The target was an outer membrane protein beta-barrel domain-containing protein from a Saprospiraceae bacterium.

Target sequence: MRFSYTQILIVAFFLLSYFNASAQFQFGGGMKFNTNNQFKALGLNAKIGKDISEKFDINVDVAYYLATKASWSFDFNLHYRLFNLDDKLILNPTAGINFTRTDFDKDSNSVLNNSLNLGVSLRVPTDKYTYYIEPQWILDNGQFVFSVGVLYPTISR

Starting minibinder sequence: SLRRRIRRLRRLFRRELRRAAARGDLEAVAIAIALIFAASVLLDEPDSPEMQEVVRYYERRRERGEMSEQERHQYRQFLIFLALLRAHVAAQRQ

Modelled complex:
Amino acid sequence: MRFSYTQILIVAFFLLSYFNASAQFQFGGGMKFNTNNQFKALGLNAKIGKDISEKFDINVDVAYYLATKASWSFDFNLHYRLFNLDDKLILNPTAGINFTRTDFDKDSNSVLNNSLNLGVSLRVPTDKYTYYIEPQWILDNGQFVFSVGVLYPTISR
Amino acid sequence: SLRRRIRRLRRLFRRELRRAAARGDLEAVAIAIALIFAASVLLDEPDSPEMQEVVRYYERRRERGEMSEQERHQYRQFLIFLALLRAHVAAQRQ
Repeated sequence: MRFSYTQILIVAFFLLSYFNASAQFQFGGGMKFNTNNQFKALGLNAKIGKDISEKFDINVDVAYYLATKASWSFDFNLHYRLFNLDDKLILNPTAGINFTRTDFDKDSNSVLNNSLNLGVSLRVPTDKYTYYIEPQWILDNGQFVFSVGVLYPTISR
Repeated sequence: SLRRRIRRLRRLFRRELRRAAARGDLEAVAIAIALIFAASVLLDEPDSPEMQEVVRYYERRRERGEMSEQERHQYRQFLIFLALLRAHVAAQRQ
């Protein structure tokens, strides 16, 4: 099953618009490293996050992989705030869907391959920024992705 | 297939919607509705039984005068994006 960019955009804008309009957005990015043999690549990502409650946030992540021919990744993740150690370390198990285009043929730009993803987001808030480390397992094809980066403004006290 | 897995997840989200509504957990309701909608976009199925149940949930709350301003915003956004999804599906069939 493959998805169009239109489907991805509708989901992204819906998730960002549906929850409370006064909820603070977090913006950020960093690097991703996919370690799987079929799609071993280093990428740069941009991330938009929004708290939807005390326990949950939604995260939309777009990555561009530098070592592969025009490859893109979209992730839509739900983060559950399982542990908060005095706002010094926040542990968030995550679940969501990854949409990835790993294509050597330029004519297939409108279609994305997809997989369920499971992972953890470890967050280290500071006064202005939240640093994150996100090990993630993309279940179809057994891809492991490690992400590191920052979110602004910081997402917890 | 992945399509079948997404449909299975959407049915699970409908069950969670019902459970959350029964216990009055509006936060969990909103999350379940968002997940139902996202699954329906990915399936190109704007008029599934799960989507119809979401509309009925909101309409029942509106009729009973139970909607907060946050819920009215959420329902408005749901309807706007439902219309966009319908337009997208219609465009694919031209």

Every structure and binding effect described here was computed, and none was measured.

## Variant 1

Ile31→Thr/Ala38→Val, both in the binder's second helix, left predicted binding essentially unchanged. Ile31 had rested against target Phe19, Ile52 and Phe56, whereas the smaller, polar threonine only grazed Phe19 and Ile52. Val38 kept alanine's contact with target Val11 and also reached Leu15. A loss and a gain may have cancelled, or neither mattered much. The starting design remained the baseline.

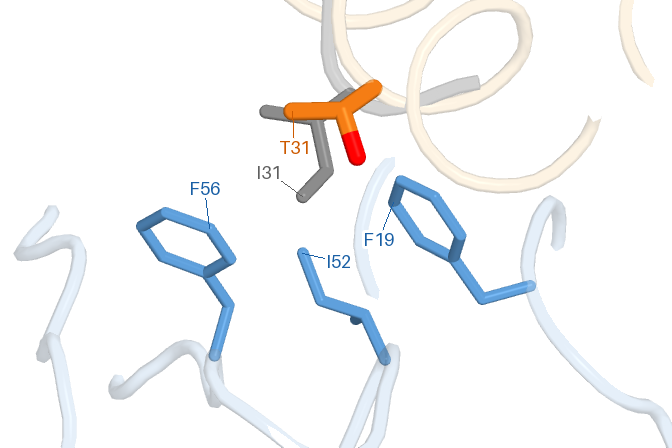
Ile31→Thr beside target Phe19, Ile52 and Phe56, with the old side chain gray, the new one orange and target residues blue. Throughout, dashed lines are the polar contacts of just the one model drawn; only those that persist from model to model count as bonds in the text.

## Variant 2

With Gln74→Arg in the binder's fourth helix, predicted binding was about the same. Both side chains lay against target Tyr18, and the added positive charge found no acidic partner on the target, which may explain the indifference. Gln74 was kept.

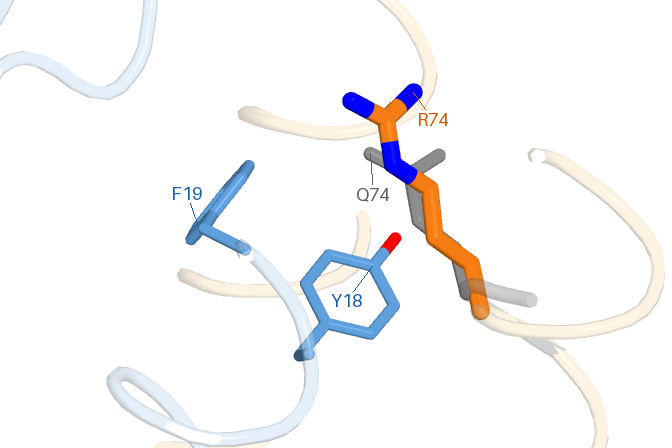
Gln74→Arg with target Tyr18 and Phe19.

## Variant 3

Ile33→Arg/Ala38→Met improved predicted binding. In the second helix, Ile33 had packed against target Tyr18, which arginine only brushed. Met38 extended alanine's contact with target Val11 to Leu15, and a long, flexible, nonpolar side chain plausibly suited that greasy face of the target's helix. Hydrogen bonds also appeared from the backbone of binder Ala30 to target Tyr18, and from binder Gln77 to target Ser17. Neither change could be credited alone, and both entered the baseline.

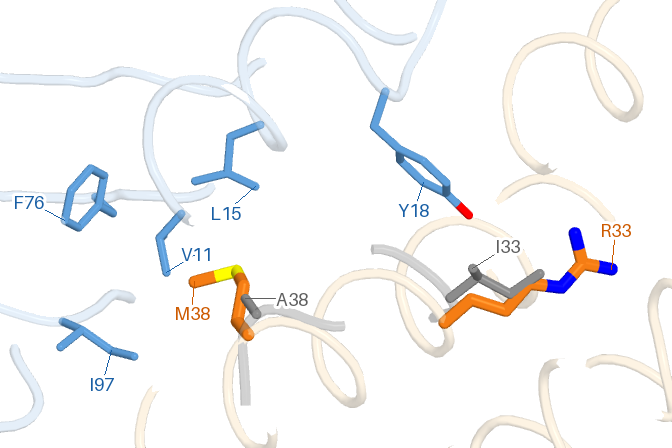
Ile33→Arg/Ala38→Met with target Val11, Leu15, Tyr18, Phe76 and Ile97.

## Variant 4

Leu84→Ile/His88→Glu, in the fourth helix, was predicted to weaken binding greatly. Leu84 had grazed target Ile10, while isoleucine grazed Thr6 instead. Glu88 retained histidine's packing against target Thr6 and added a hydrogen bond to it. Farther away, however, binder Ala30 lost its hydrogen bond to target Tyr18, and binder His73 and Gln77 lost theirs to target Ser17. The local gain may have come at the expense of the fit farther along the target's helix. The pair was dropped.

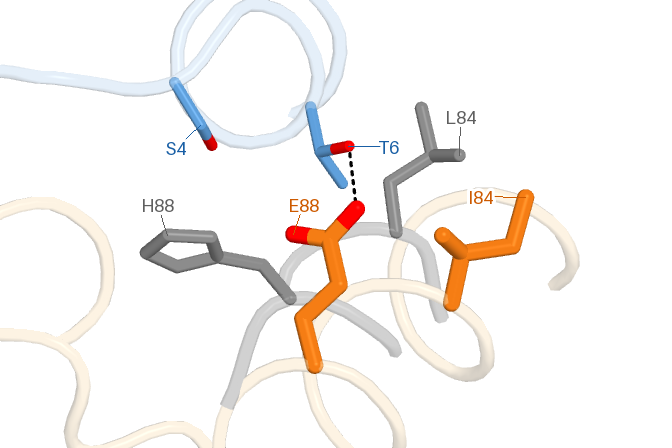
Leu84→Ile/His88→Glu near target Ser4 and Thr6, with the old binder laid onto the new pose.

## Variant 5

Predicted binding fell sharply with Ile6→Ala. From the binder's first helix, Ile6 had covered target Met1 and Phe3. The alanine variant could not be placed reliably on the target, so its contacts were unknown. This single change suggested that the position needed more nonpolar bulk than a methyl group, and Ile6 stayed.

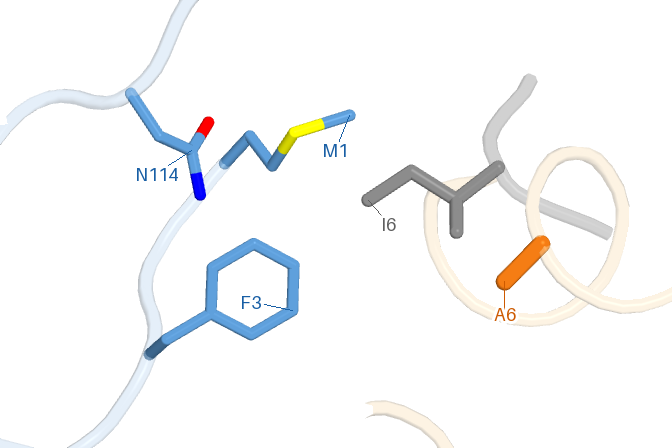
Ile6→Ala with target Met1, Phe3 and Asn114.

## Variant 6

Phe81→Ser/Gln92→Glu, both in the fourth helix, was predicted to strengthen binding. Phe81 had touched target Phe13 and Phe14, and serine kept only Phe14. Position 92 had no lasting target contact before or after. Elsewhere, binder Met38 and Leu42 gained target Ile97 and binder Leu2 gained target Leu116, while Leu2 and Leu42 both left target Phe3. Removing the ring may have let the binder settle toward the target's strands, though an effect of the new charge could not be excluded. This variant became the baseline.

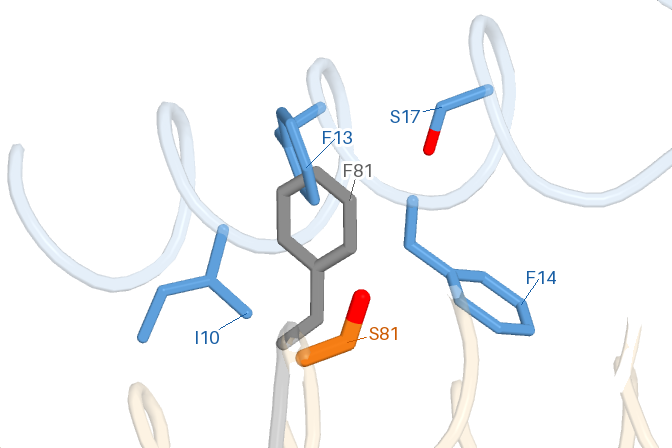
Phe81→Ser with target Ile10, Phe13, Phe14 and Ser17.

## Variant 7

Ala30→Ser/Leu42→Tyr strongly reduced predicted binding. Ser30, in the second helix, preserved the backbone hydrogen bond to target Tyr18. Farther along that helix, Leu42 had packed on target strand residues Ile97 and Phe99, but tyrosine lay against target Phe3 instead. Binder Leu2 and Ile6 also lost target Met1. A rigid ring fitting poorly in leucine's place seemed the likelier cause, although it was not tested alone. Neither change was kept.

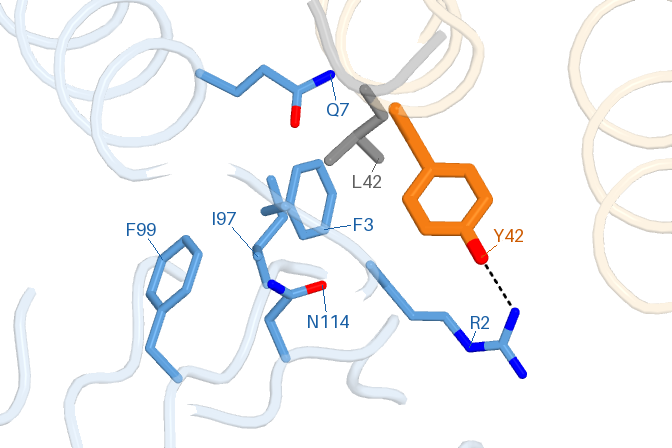
Leu42→Tyr with target Arg2, Phe3, Gln7, Ile97, Phe99 and Asn114.

## Variant 8

Ile31→Ala/His88→Glu caused a large drop in predicted binding. In the baseline, Ile31 touched target Ile52 and Phe56, and His88 touched target Thr6 and Gln7. No dependable arrangement emerged for the new complex, so contacts could not distinguish the effect of trimming one side chain from that of charging the other. The baseline stood.

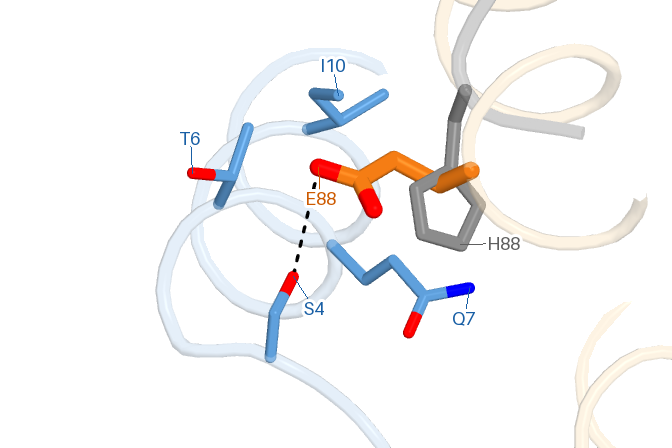
His88→Glu with target Ser4, Thr6, Gln7 and Ile10.

## Variant 9

For Leu42→Tyr/His88→Glu, predicted binding was greatly reduced. The changes replaced the leucine lying on target Ile97 and Phe99 and the histidine lying on target Thr6 and Gln7, and the binder's position became too uncertain to interpret. Each change had already appeared in an unfavorable pair, so either or both could have been responsible. Both were discarded.

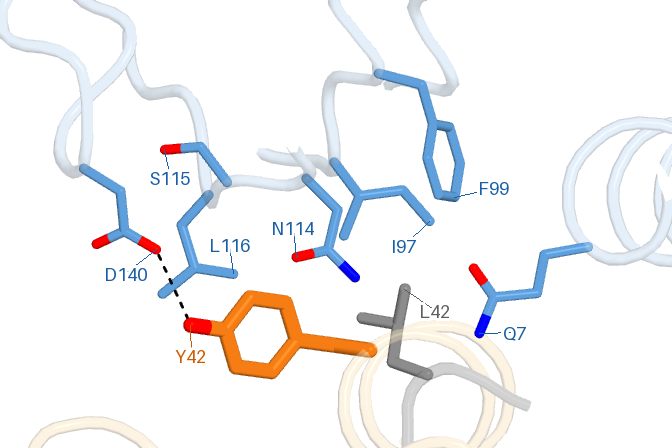
Leu42→Tyr with target Gln7, Ile97, Phe99, Asn114, Ser115, Leu116 and Asp140.

## Variant 10

Leu84→Ile/His88→Glu, now made on the baseline carrying Ser81 and Glu92, was again predicted to weaken binding severely. Position 84 exchanged target Ile10 and Phe13 for Thr6. Glu88 replaced histidine's packing on target Thr6 and Gln7 with a salt bridge to Arg2 and hydrogen bonds to Ser4 and Thr6. The binder shifted, and its Ala30 and Ala34 lost contact with target Tyr18. Attractive polar contacts apparently did not compensate for the disturbed packing, and the pair was set aside.

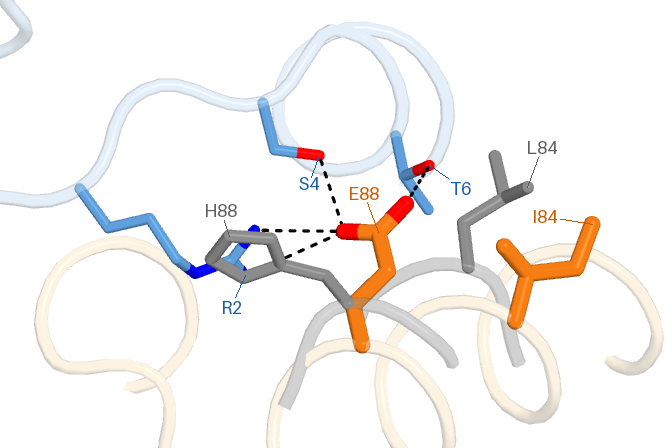
Leu84→Ile/His88→Glu near target Arg2, Ser4 and Thr6, with the old binder laid onto the new pose.

## Variant 11

Gln77→Asp reduced predicted binding. From the fourth helix, glutamine had hydrogen-bonded to target Ser17 and packed against both Ser17 and Tyr18. Aspartate merely touched Ser17. Being shorter and normally unable to donate a side-chain hydrogen bond, it probably could not reproduce the amide's fit. Gln77 was retained.

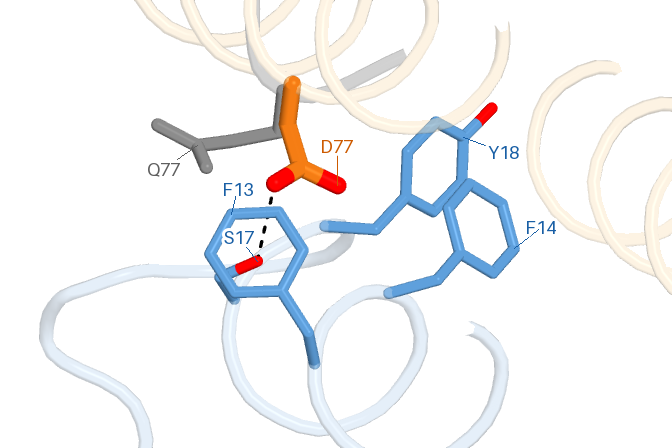
Gln77→Asp with target Phe13, Phe14, Ser17 and Tyr18.

## Variant 12

A steep loss of predicted binding followed Arg23→Glu/Ala34→Pro. Arg23, in the first helix, had no persistent target contact, whereas Ala34 sat against target Phe14, Tyr18 and Phe19. The variant yielded no trustworthy complex. Proline lacks the backbone NH that a helix uses for hydrogen bonding, so distortion of the second helix was a plausible cause, though the charge reversal was not tested separately. The baseline was kept.

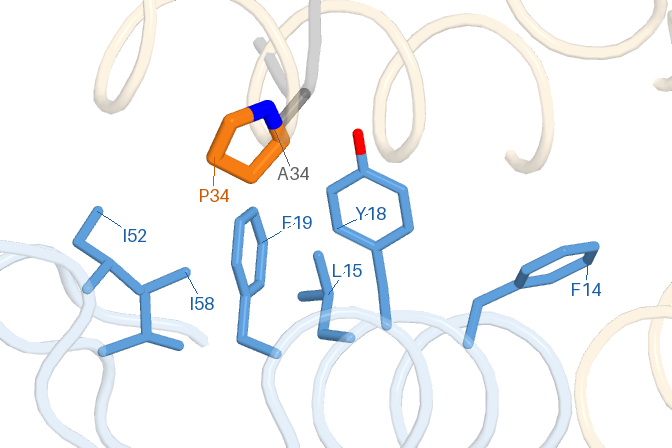
Ala34→Pro with target Phe14, Leu15, Tyr18, Phe19, Ile52 and Ile58.

## Variant 13

Ile31→Ala on its own improved predicted binding. Alanine gave up isoleucine's contact with target Ile52 but kept Phe56, which binder Glu27 now touched too. In the first helix, binder Phe13 gained target Leu116, and binder Leu2 moved from Leu116 to target Leu139. A small, helix-favoring residue may have allowed closer seating, consistent with the tolerance of threonine in variant 1. The result also pointed to Glu88 as the liability in variant 8. Ala31 joined the baseline.

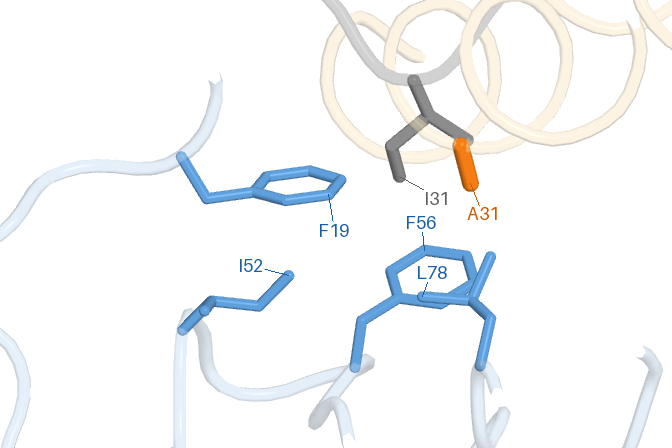
Ile31→Ala with target Phe19, Ile52, Phe56 and Leu78.

## Variant 14

Phe78→Tyr/Ser81→Phe, in the fourth helix, was predicted to weaken binding substantially. Binder Phe78 had only skimmed target Phe14 and Tyr18, and Ser81 had rested on Phe14. With no credible placement for the variant, the cause remained open. Added bulk might have crowded Phe14, but earlier designs had accommodated Phe81, so that ring was not prohibitive in every setting. Neither change went forward.

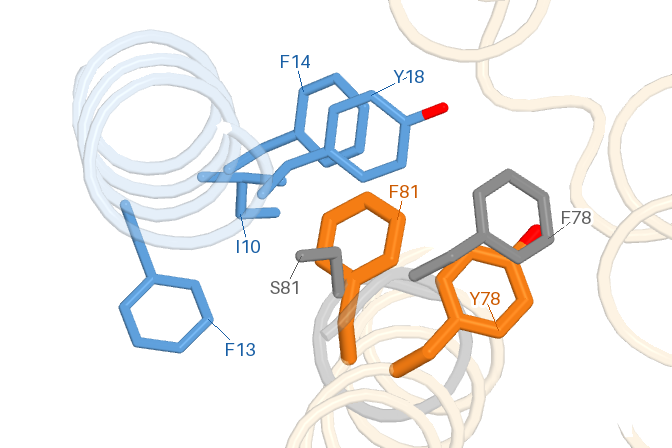
Phe78→Tyr/Ser81→Phe near target Ile10, Phe13, Phe14 and Tyr18, with the variant laid onto the earlier design's pose.

## Variant 15

With His88→Ala, predicted binding was reduced. Histidine had packed against target Thr6, Gln7 and Ile10, while alanine scarcely reached Thr6 and Ile10. Binder Ile6 also lost target Leu116. Together with the glutamate variants, this suggested that the start of the target's helix preferred a sizeable side chain without negative charge. His88 remained.

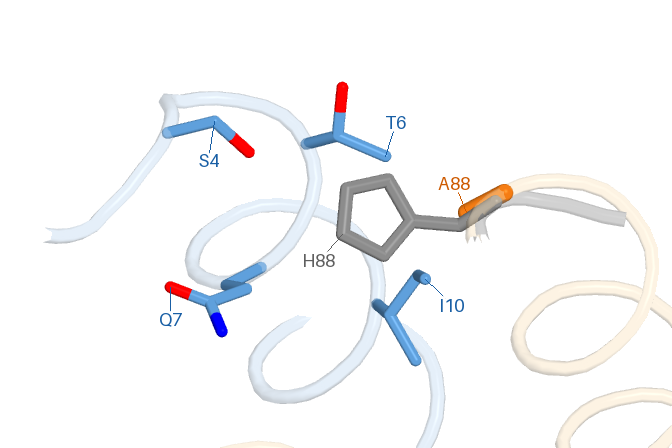
His88→Ala with target Ser4, Thr6, Gln7 and Ile10.

## Variant 16

Arg33→Ala/Phe37→Met, in the second helix, greatly reduced predicted binding. In this baseline Arg33 hydrogen-bonded to target Tyr18, which alanine hardly touched. Phe37 had spanned target Ile10 and Phe14, but methionine held only Phe14. Binder Leu42 also came away from target Ile97 and Phe99. Losing the hydrogen bond, the broad ring or both could have loosened the fit, and the pair was rejected.

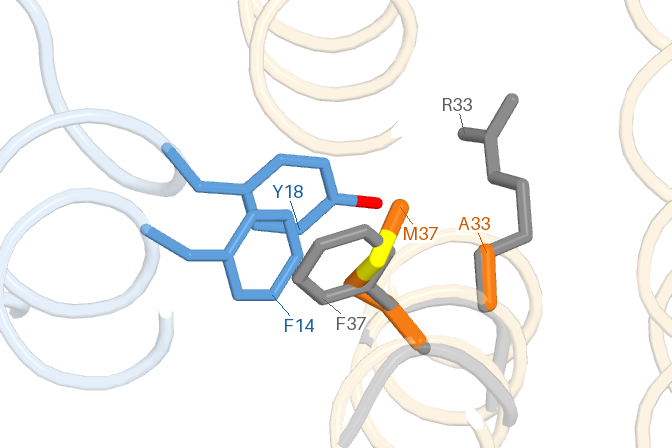
Arg33→Ala/Phe37→Met near target Phe14 and Tyr18, with the old binder laid onto the new pose.

## Variant 17

Predicted binding was much weaker with Ala30→Val/Leu42→Phe. Val30 preserved alanine's backbone hydrogen bond and packing with target Tyr18, and added Phe19. Leu42 had nestled among target Ile97, Phe99, Asn114, Ser115 and Leu116, but phenylalanine left them all for target Phe3, Gln7 and Val11. This echoed the tyrosine of variant 7 and suggested that the strand site suited leucine better than a ring, though valine's share was unresolved. The baseline carried on.

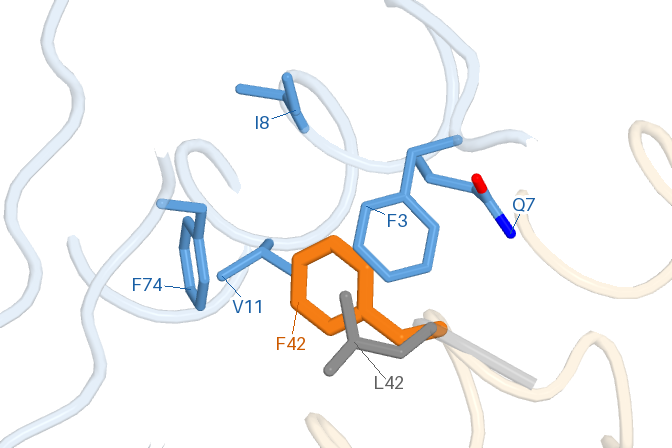
Leu42→Phe near target Phe3, Gln7, Ile8, Val11 and Phe74, with the old binder laid onto the new pose.

## Variant 18

Phe37→Leu was predicted to weaken binding drastically. Phenylalanine had lain across target Ile10 and Phe14, and with leucine the complex could no longer be modelled with confidence. Since leucine is also hydrophobic, the ring's size and flat shape probably mattered, in keeping with the methionine in variant 16. Phe37 was kept.

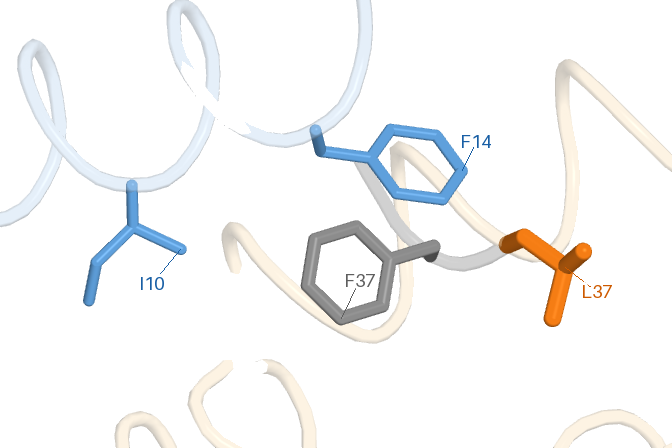
Phe37→Leu near target Ile10 and Phe14, with the variant laid onto the earlier design's pose.

## The resulting design

The best design overall was variant 13, carrying Ile31→Ala/Ile33→Arg/Ala38→Met/Phe81→Ser/Gln92→Glu. Its predicted binding was greatly improved over the start, and its interface was modelled with confidence.

Final sequence: SLRRRIRRLRRLFRRELRRAAARGDLEAVAAARALIFMASVLLDEPDSPEMQEVVRYYERRRERGEMSEQERHQYRQFLISLALLRAHVAAERQ

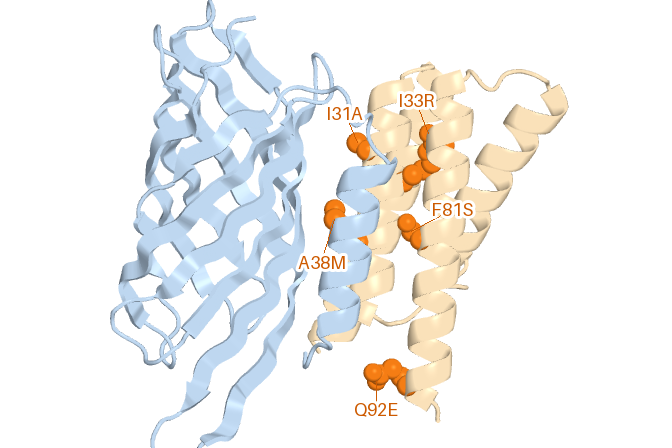
The whole final complex, with the target pale blue, the binder pale orange and side chains that differ from the start as orange spheres.

## What the target wanted

The predictions favored a largely nonpolar grip on both the target's N-terminal helix and its strands. Single changes supported an aromatic ring at binder position 37 against target Ile10 and Phe14, a bulky hydrophobic residue at 6 near target Met1 and Leu116, and a small alanine at 31 against target Phe56. They also supported glutamine at 77 for target Ser17 and Tyr18, and histidine at 88 for target Thr6, Gln7 and Ile10.

Paired changes gave less certain support to leucine at binder position 42 against the target's strands, flexible methionine at 38 against target Val11, Leu15 and Ile97, and arginine at 33 hydrogen-bonding to target Tyr18. Small residues at binder positions 34 and 81 appeared to suit the space beside target Phe14.

The predictions argued against shrinking binder residues 6, 37, 77 or 88 and, more tentatively, against a ring at 42 or proline at 34. Glutamate at 88 accompanied a large predicted loss every time it appeared, even when it formed a salt bridge, so preserving the packing along the whole interface was favored over adding a local polar contact.